The target is a bacterial DUF600 family protein.

Target sequence: MTVDEIYLNIGRSIVNAIEDESWSEAKLNIEVVGTGVVSYNGEYTTDNNEVKNISVRNISRDIRNWIRELHDITTEGDSNKWNKAIFNLNAQGKFNMEFIWDQELHDEIVRLSKE

Starting nanobody, numbered sequentially along the chain: QVQLVESGGGLVQPGGSLRLSCAASGFPIDDYLVQWVGWFRQAPGQGLEAVAAIEGSEGDLYYADSVKGRFTISRDNSKNTLYLQMNSLRAEDTAVYYCAAALLIPGRGYERLRYWGQGTLVTVSS

The two are predicted to dock like this:
Amino acid sequence: MTVDEIYLNIGRSIVNAIEDESWSEAKLNIEVVGTGVVSYNGEYTTDNNEVKNISVRNISRDIRNWIRELHDITTEGDSNKWNKAIFNLNAQGKFNMEFIWDQELHDEIVRLSKE
Amino acid sequence: QVQLVESGGGLVQPGGSLRLSCAASGFPIDDYLVQWVGWFRQAPGQGLEAVAAIEGSEGDLYYADSVKGRFTISRDNSKNTLYLQMNSLRAEDTAVYYCAAALLIPGRGYERLRYWGQGTLVTVSS
């Protein structure tokens, strides 16, 4: 898949997972550990400004494979390493992805090995 | 209190087999708030490598390319225990192996926490 196809699949999965019909913004927080093991959690804001969790049971099972493929594509050649990401989506269908390098996450694993 | 305790490491010849165990306490390893349970390894002077994981409550399997076809991850939910069967072992599999888990902790929102075992050494040598 292309990066754009992956973003569309993630976005559709988030929209399908939200149980309220009236919401304004959503985000998915992503972590990749050891370059391959994926975790995520999501939240959305209702039109009444209430922040609610996206039920992880409602998110597509394929999302981890999409995130791994995205990670492989975007980190090829060491140009854009990341171990965290935030996918932002609004109710109008506009989205973006923010890639983050969290040095503490990376070093957490190294510190465990040196004890 | 979450705890992960590995066992089963040791010295083995190339081509041999070992089975690692990880006894989990403080959470069910098949709980829907478990993002993954898995095995990681670190060889001397190397970064940490994800080896294999069971991801999500439905139990989807992840394997690193370096171990596909040789290693099998499994869990026994009644014993709350994660396993790694390692076959056709090679010298490059020599490492400390860590059991680990990522959990979502409910509260005012989800907090994501990671827990690590103490590690068990696997040495593959003639």
């Amino acid at each position: 898949m292309t990066v754009d196809e992956i973003y569309l699949n993630i976005g559709r999965s988030i929209v399908n997972a939200i149980e309220d019909e009236s919401w304004s913004e959503a985000k998915l927080n992503i972590e990749v550990v050891g370059t391959g093991v994926v975790s995520y959690n999501g939240e959305y804001t209702t039109d009444n400004n209430e922040v609610k969790n996206i039920s992880v049971r409602n998110i597509s099972r394929d999302i981890r494979n999409w995130i791994r493929e995205l990670h492989d594509i975007t980190t090829e050649g060491d140009s854009n390493k990341w171990n965290k990401a935030i996918f932002n989506l609004n109710a109008q269908g506009k989205f973006n992805m923010e890639f983050i390098w969290d040095q503490e996450l990376h070093d957490e694993i190294v510190r465990l090995s040196k004890e | 209190q979450v705890q992960l305790v590995e066992s089963g490491g040791g010295l083995v010849q190339p081509g041999g087999s070992l089975r690692l165990s990880c006894a989990a306490s403080g959470f069910p390893i098949d709980d829907y708030l478990v993002q993954w349970v898995g095995w990681f390894r670190q060889a001397p002077g190397q970064g940490l490598e994800a080896v294999a994981a069971i991801e999500g409550s439905e139990g989807d399997l992840y394997y690193a390319d370096s171990v596909k076809g040789r290693f099998t991850i499994s869990r026994d939910n009644s014993k709350n225990t994660l396993y790694l069967q390692m076959n056709s072992l090679r010298a490059e599999d020599t490492a400390v192996y860590y059991c680990a888990a990522a959990l979502l902790i409910p509260g005012r929102g989800y907090e994501r926490l990671r827990y690590w075992g103490q590690g068990t050494l696997v040495t593959v040598s003639s």

All structures and binding outcomes here are computed, not measured.

## Design 1: position 114

The binder's Arg114, in CDR3, forms salt bridges with target Glu31 and Glu108 and touches Leu105. How does changing arginine 114 to isoleucine affect binding?

Prediction: It probably falls far below the starting design. No reliable complex emerges, likely because isoleucine cannot pair with the two acidic side chains.

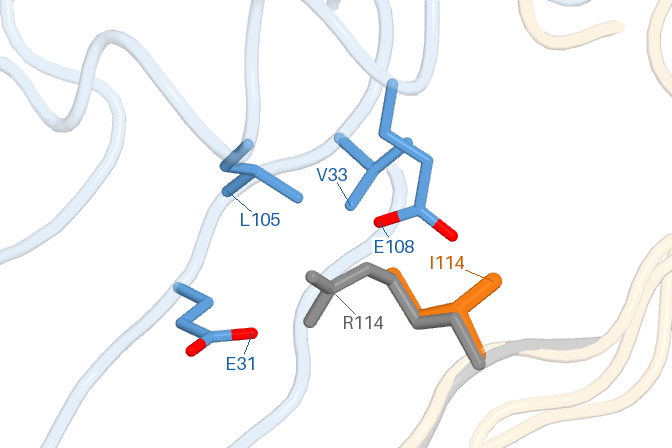
Arginine 114 (gray) to isoleucine (orange), with target Glu31, Leu105 and Glu108 in blue. Each close-up shows one of several predicted models, with close polar atoms joined by dashes; the text counts only contacts that most of the models share.

## Design 2: position 35

Gln35 in CDR1 rests against target Ser39 and hydrogen-bonds to Arg64 and the Tyr40 backbone. Would you keep or drop glutamine 35 to asparagine?

Prediction: Drop it; modelled binding suffers. The side-chain bond to Arg64 disappears while the other contacts remain, possibly because the shorter amide fits less well.

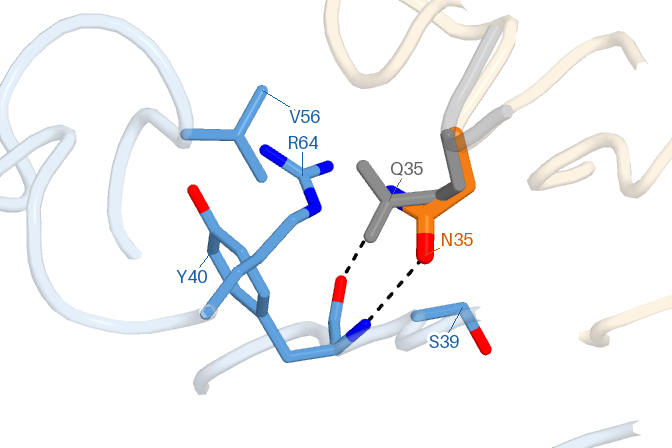
Glutamine 35 to asparagine, with target Ser39, Tyr40 and Arg64.

## Design 3: position 110

Tyr110 in CDR3 lies against target Asn41 and Asn53. Does tyrosine 110 to lysine make a stronger binder?

Prediction: No, it is expected to be weaker. Lysine pairs with target Glu43, and salt bridges form to Arg64, but binder Tyr32 leaves target Arg57 and Gln35 loses its backbone bond to Arg64. The new charge may pull the binder into a poorer pose.

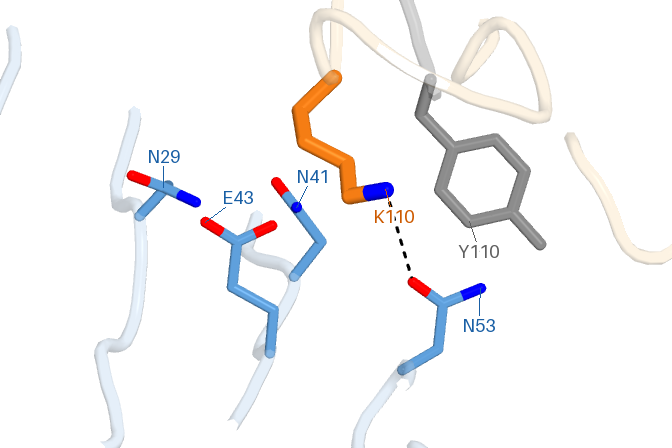
Tyrosine 110 to lysine, the old binder overlaid on the new pose, with target Asn41, Glu43 and Asn53.

## Design 4: positions 55 and 110

Glu55 in CDR2 pairs with target Arg68, touches Arg64 and bonds to the Val38 backbone; binder Tyr110 meets Asn41 and Asn53. Could glutamate 55 to arginine with tyrosine 110 to serine boost binding?

Prediction: No, it likely reduces binding sharply. The binder finds no dependable placement. Repulsion between Arg55 and the target arginines is plausible, though neither substitution is tested alone.

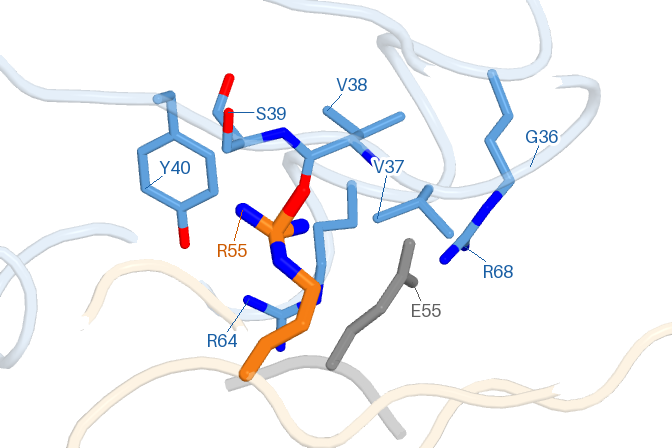
Glutamate 55 to arginine, with target Val38, Arg64 and Arg68.

## Design 5: position 112

Arg112 in CDR3 forms a salt bridge with target Glu31 and hydrogen bonds with Ser39 and Asn41. What does arginine 112 to isoleucine do to complex formation?

Prediction: Complex formation is predicted to be favoured, and this becomes the running best. Isoleucine nestles against Glu31, Ser39, Tyr40 and Asn41. Binder Trp36 and Tyr110 gain hydrogen bonds, and Leu104 reaches target Val56. A compact nonpolar side chain may seat the loop better on these strands.

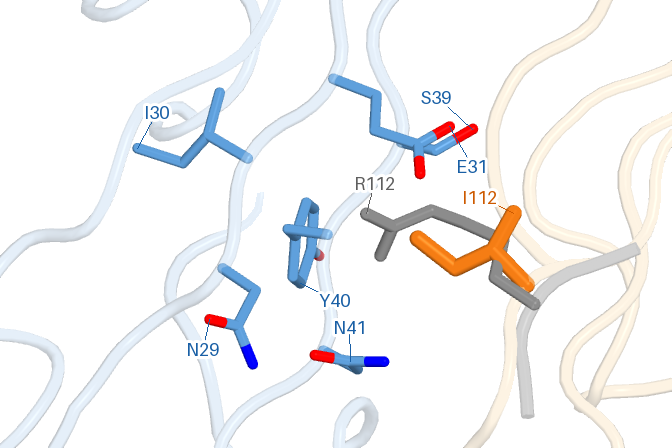
Arginine 112 to isoleucine, with target Glu31, Ser39, Tyr40 and Asn41.

## Design 6: positions 60 and 62

In CDR2, Asp60 pairs with target Arg61, and Tyr62 covers target Gly36, Val37 and Arg68. Is aspartate 60 to glutamine with tyrosine 62 to leucine likely to hurt the interaction?

Prediction: Yes, it likely hurts. Gln60 bonds to target Asn65 instead of Arg61, Leu62 misses Gly36, and binder Ala50 loses its backbone bond to target Gly34. Either substitution could be responsible.

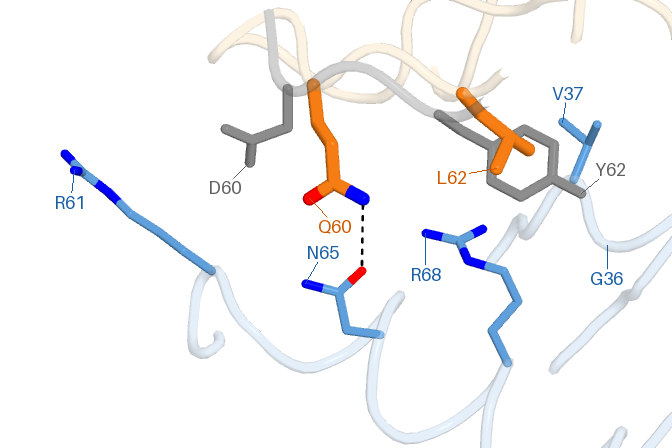
Aspartate 60 to glutamine and tyrosine 62 to leucine, with target Val37, Arg61, Asn65 and Arg68.

## Design 7: positions 36 and 113

Binder Trp36 touches target Val33 and Val37 and bonds to Ser39; binder Leu113 makes no lasting contact. How does tryptophan 36 to phenylalanine with leucine 113 to arginine compare with the running best?

Prediction: It probably outperforms it, and both substitutions carry forward. Phe36 touches only Val37, and Arg113 has no steady partner. The contacts do not explain the gain, and neither substitution can be credited alone.

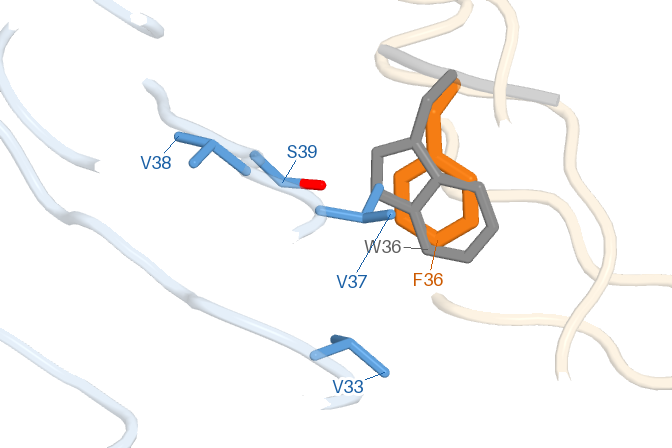
Tryptophan 36 to phenylalanine, with target Val33, Val37 and Ser39.

## Design 8: position 53

Ala53 in CDR2 sits against target Val37. Would you keep or drop alanine 53 to methionine?

Prediction: Drop it; computed binding suffers badly. Methionine still meets Val37, but binder Ala50 and Glu55 lose their bonds to the target backbone. The added bulk may wedge the surfaces apart.

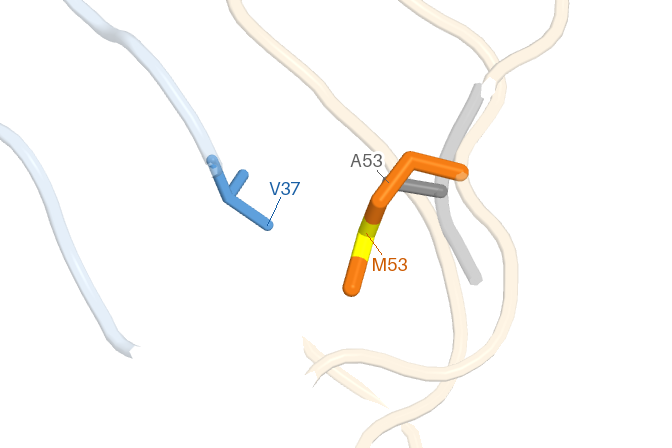
Alanine 53 to methionine, with target Val37.

## Design 9: positions 104 and 114

In CDR3, Leu104 touches target Val56, while Arg114 engages target Glu31, Glu108 and Leu105. Does leucine 104 to valine with arginine 114 to lysine give a stronger binder?

Prediction: No, it is expected to be much weaker. Valine leaves Val56 and only grazes Tyr40 and Asn41; lysine keeps Glu31 and Leu105 but loses Glu108. Shorter reach at either position could explain this.

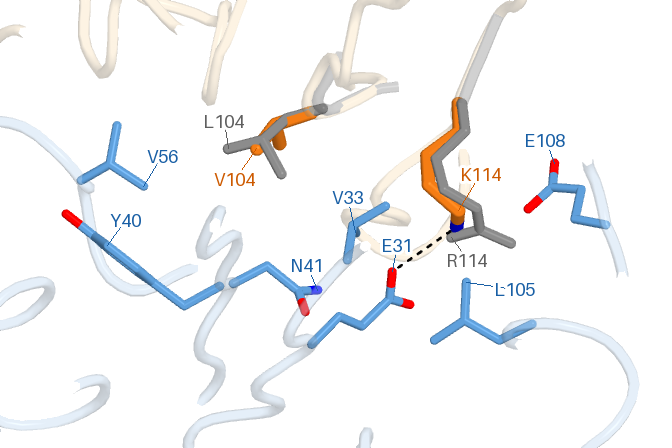
Leucine 104 to valine and arginine 114 to lysine, with target Glu31, Val56 and Glu108.

## Design 10: position 35

In the running best, Gln35 still contacts target Ser39, Tyr40 and Arg64. Could glutamine 35 to asparagine boost binding in this background?

Prediction: No, it likely reduces binding greatly. Asparagine keeps the local contacts this time, but binder Ala50 parts from target Gly34. The shorter amide may hold its partners only at a cost elsewhere.

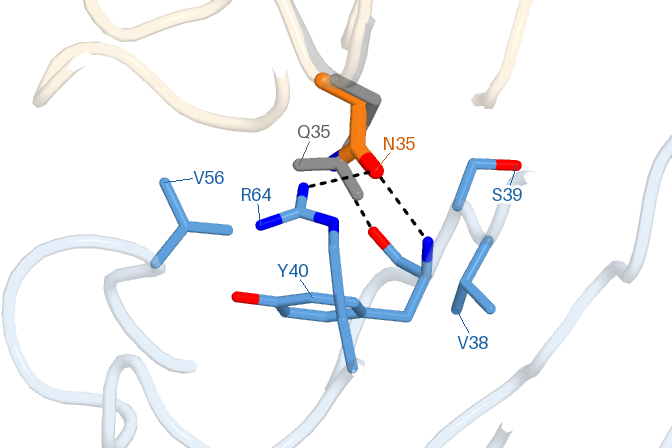
Glutamine 35 to asparagine, with target Val38, Ser39, Tyr40 and Arg64.

## Design 11: position 111

Glu111 in CDR3 only brushes target Asn41. What does glutamate 111 to serine do to complex formation?

Prediction: It is predicted to leave it about the same, so Glu111 stays. Serine also just skims Asn41. Although a few other contacts shift, this side chain seems to contribute little.

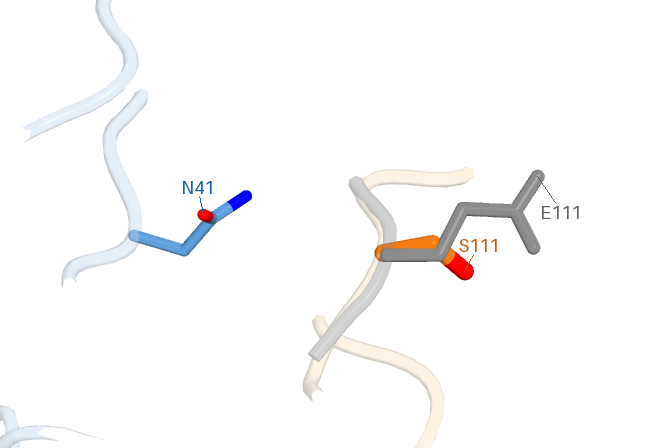
Glutamate 111 to serine, with target Asn41.

## Design 12: positions 36 and 114

Binder Phe36 touches target Val37, and Arg114 bridges target Glu31 and Glu108. Is phenylalanine 36 to leucine with arginine 114 to histidine likely to hurt the interaction?

Prediction: Yes, it likely hurts severely. No trustworthy bound arrangement results. Short, mostly neutral histidine probably cannot replace the salt bridges, though Leu36 may also contribute.

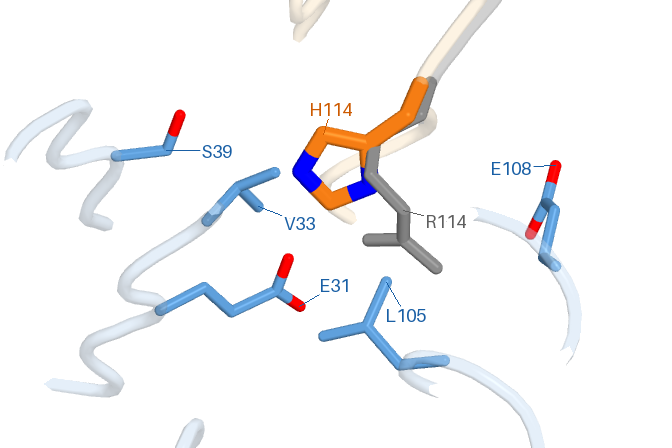
Arginine 114 to histidine, with target Glu31, Leu105 and Glu108.

## Design 13: positions 62 and 112

Binder Tyr62 covers target Gly36, Val37 and Arg68; binder Ile112 meets Glu31 and Ser39 through Asn41. How does tyrosine 62 to threonine with isoleucine 112 to phenylalanine compare with the running best?

Prediction: It probably underperforms by a wide margin. The docking is too uncertain to read contacts from. Lost coverage at 62 and crowding at 112 are both possible causes.

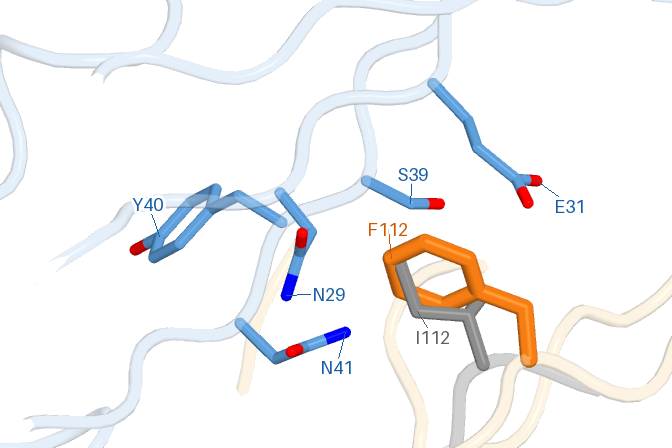
Isoleucine 112 to phenylalanine, with target Glu31, Ser39, Tyr40 and Asn41.

## Design 14: position 62

The binder's Tyr62 lies across target Gly36, Val37 and Arg68. Would you keep or drop tyrosine 62 to arginine?

Prediction: Drop it; modelled binding declines. Arginine bonds to the target backbone at Thr35 and Gly36 but brings positive charge beside Arg68, and binder Ala50 loses Gly34. Repulsion may outweigh the new bonds.

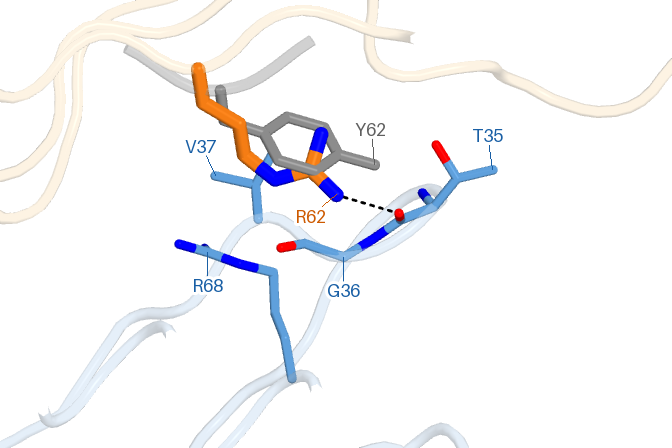
Tyrosine 62 to arginine, with target Thr35, Gly36 and Arg68.

## Design 15: positions 55 and 62

Binder Glu55 engages target Val38, Arg64 and Arg68, while Tyr62 covers Gly36, Val37 and Arg68. Does glutamate 55 to arginine with tyrosine 62 to serine make a stronger binder?

Prediction: No, it is expected to be far weaker. Arg55 bonds to target Gly36 and Asn65, but the Arg68 salt bridge is gone. Ser62 hardly reaches the target, and binder Gln35 releases Arg64. Charge reversal and the missing ring may both matter.

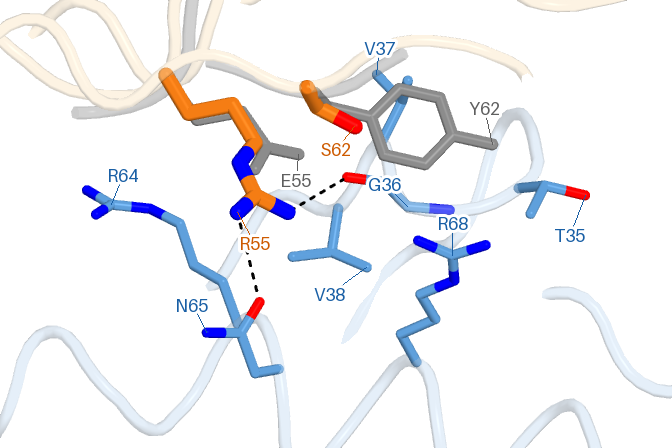
Glutamate 55 to arginine and tyrosine 62 to serine, with target Gly36, Arg64, Asn65 and Arg68.

## Design 16: position 110

Binder Tyr110 now leans on target Asn53 and bonds through its backbone to Asn41 and Asn53. Could tyrosine 110 to glutamine boost binding?

Prediction: Yes, it likely does, and this becomes the running best. Gln110 still touches Asn53 and bonds to Asn41. The binder backbone gains bonds from Gly107 to Asn53 and from Gly109 to both asparagines. A slimmer, neutral side chain may let the loop settle closer.

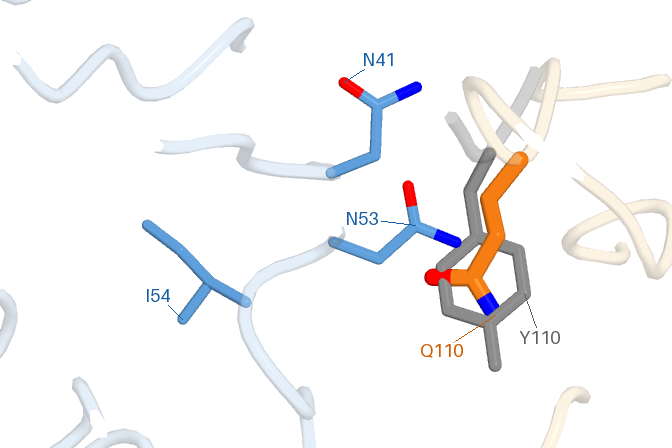
Tyrosine 110 to glutamine, with target Asn41, Asn53 and Ile54.

## Design 17: position 112

Binder Ile112 rests on target Glu31, Ser39, Tyr40 and Asn41. What does isoleucine 112 to histidine do to complex formation?

Prediction: Complex formation is predicted to be strongly disfavoured. Histidine keeps those contacts and adds hydrogen bonds to Glu31, Ser39 and Asn41, so the local contacts do not explain the loss. Burying a polar ring may cost more than its bonds repay.

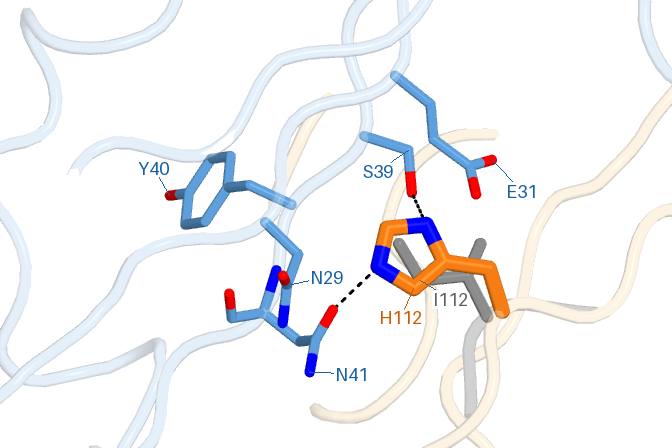
Isoleucine 112 to histidine, with target Glu31, Ser39, Tyr40 and Asn41.

## What the predictions favour

Design 16 is the overall best, predicted to bind far better than the start. It carries tryptophan 36 to phenylalanine, tyrosine 110 to glutamine, arginine 112 to isoleucine and leucine 113 to arginine.

Final sequence: QVQLVESGGGLVQPGGSLRLSCAASGFPIDDYLVQFVGWFRQAPGQGLEAVAAIEGSEGDLYYADSVKGRFTISRDNSKNTLYLQMNSLRAEDTAVYYCAAALLIPGRGQEIRRYWGQGTLVTVSS

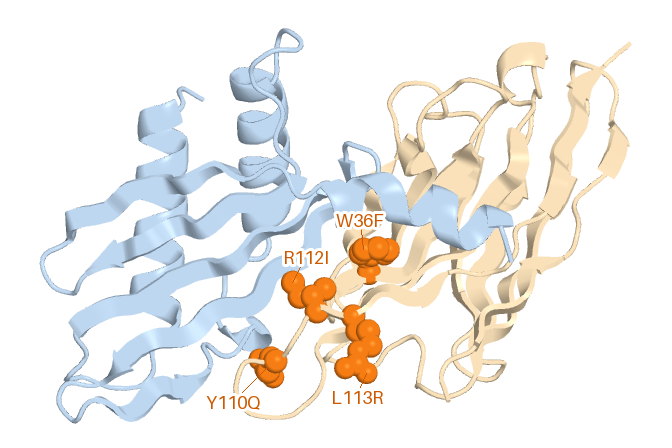
The final complex, with the target pale blue, the binder pale orange and the changed side chains as orange spheres.

The predictions favour complementary charges: binder Arg114 facing target Glu31 and Glu108, and acidic CDR2 residues facing target Arg61 and Arg68. Along the target's strands, they favour glutamine's reach at binder position 35, a small residue at 53, tyrosine at 62, neutral glutamine at 110 and compact, nonpolar isoleucine at 112. Phe36 and Arg113 are supported only as a pair, while 111 tolerates serine.

Framework residues Phe40, Leu48, Tyr98 and Trp116, never varied here, cover the target's nonpolar Val33, Val37, Ile109 and Leu112. The backbone bond from binder Ala50 to target Gly34 also looks worth preserving, since several poorer designs lose it.

The predictions argue against replacing Arg114, shortening Gln35, enlarging Ala53, putting a ring at 112, or adding positive charge at 55, 62 or 110. Extra hydrogen bonds or salt bridges alone do not assure better predicted binding.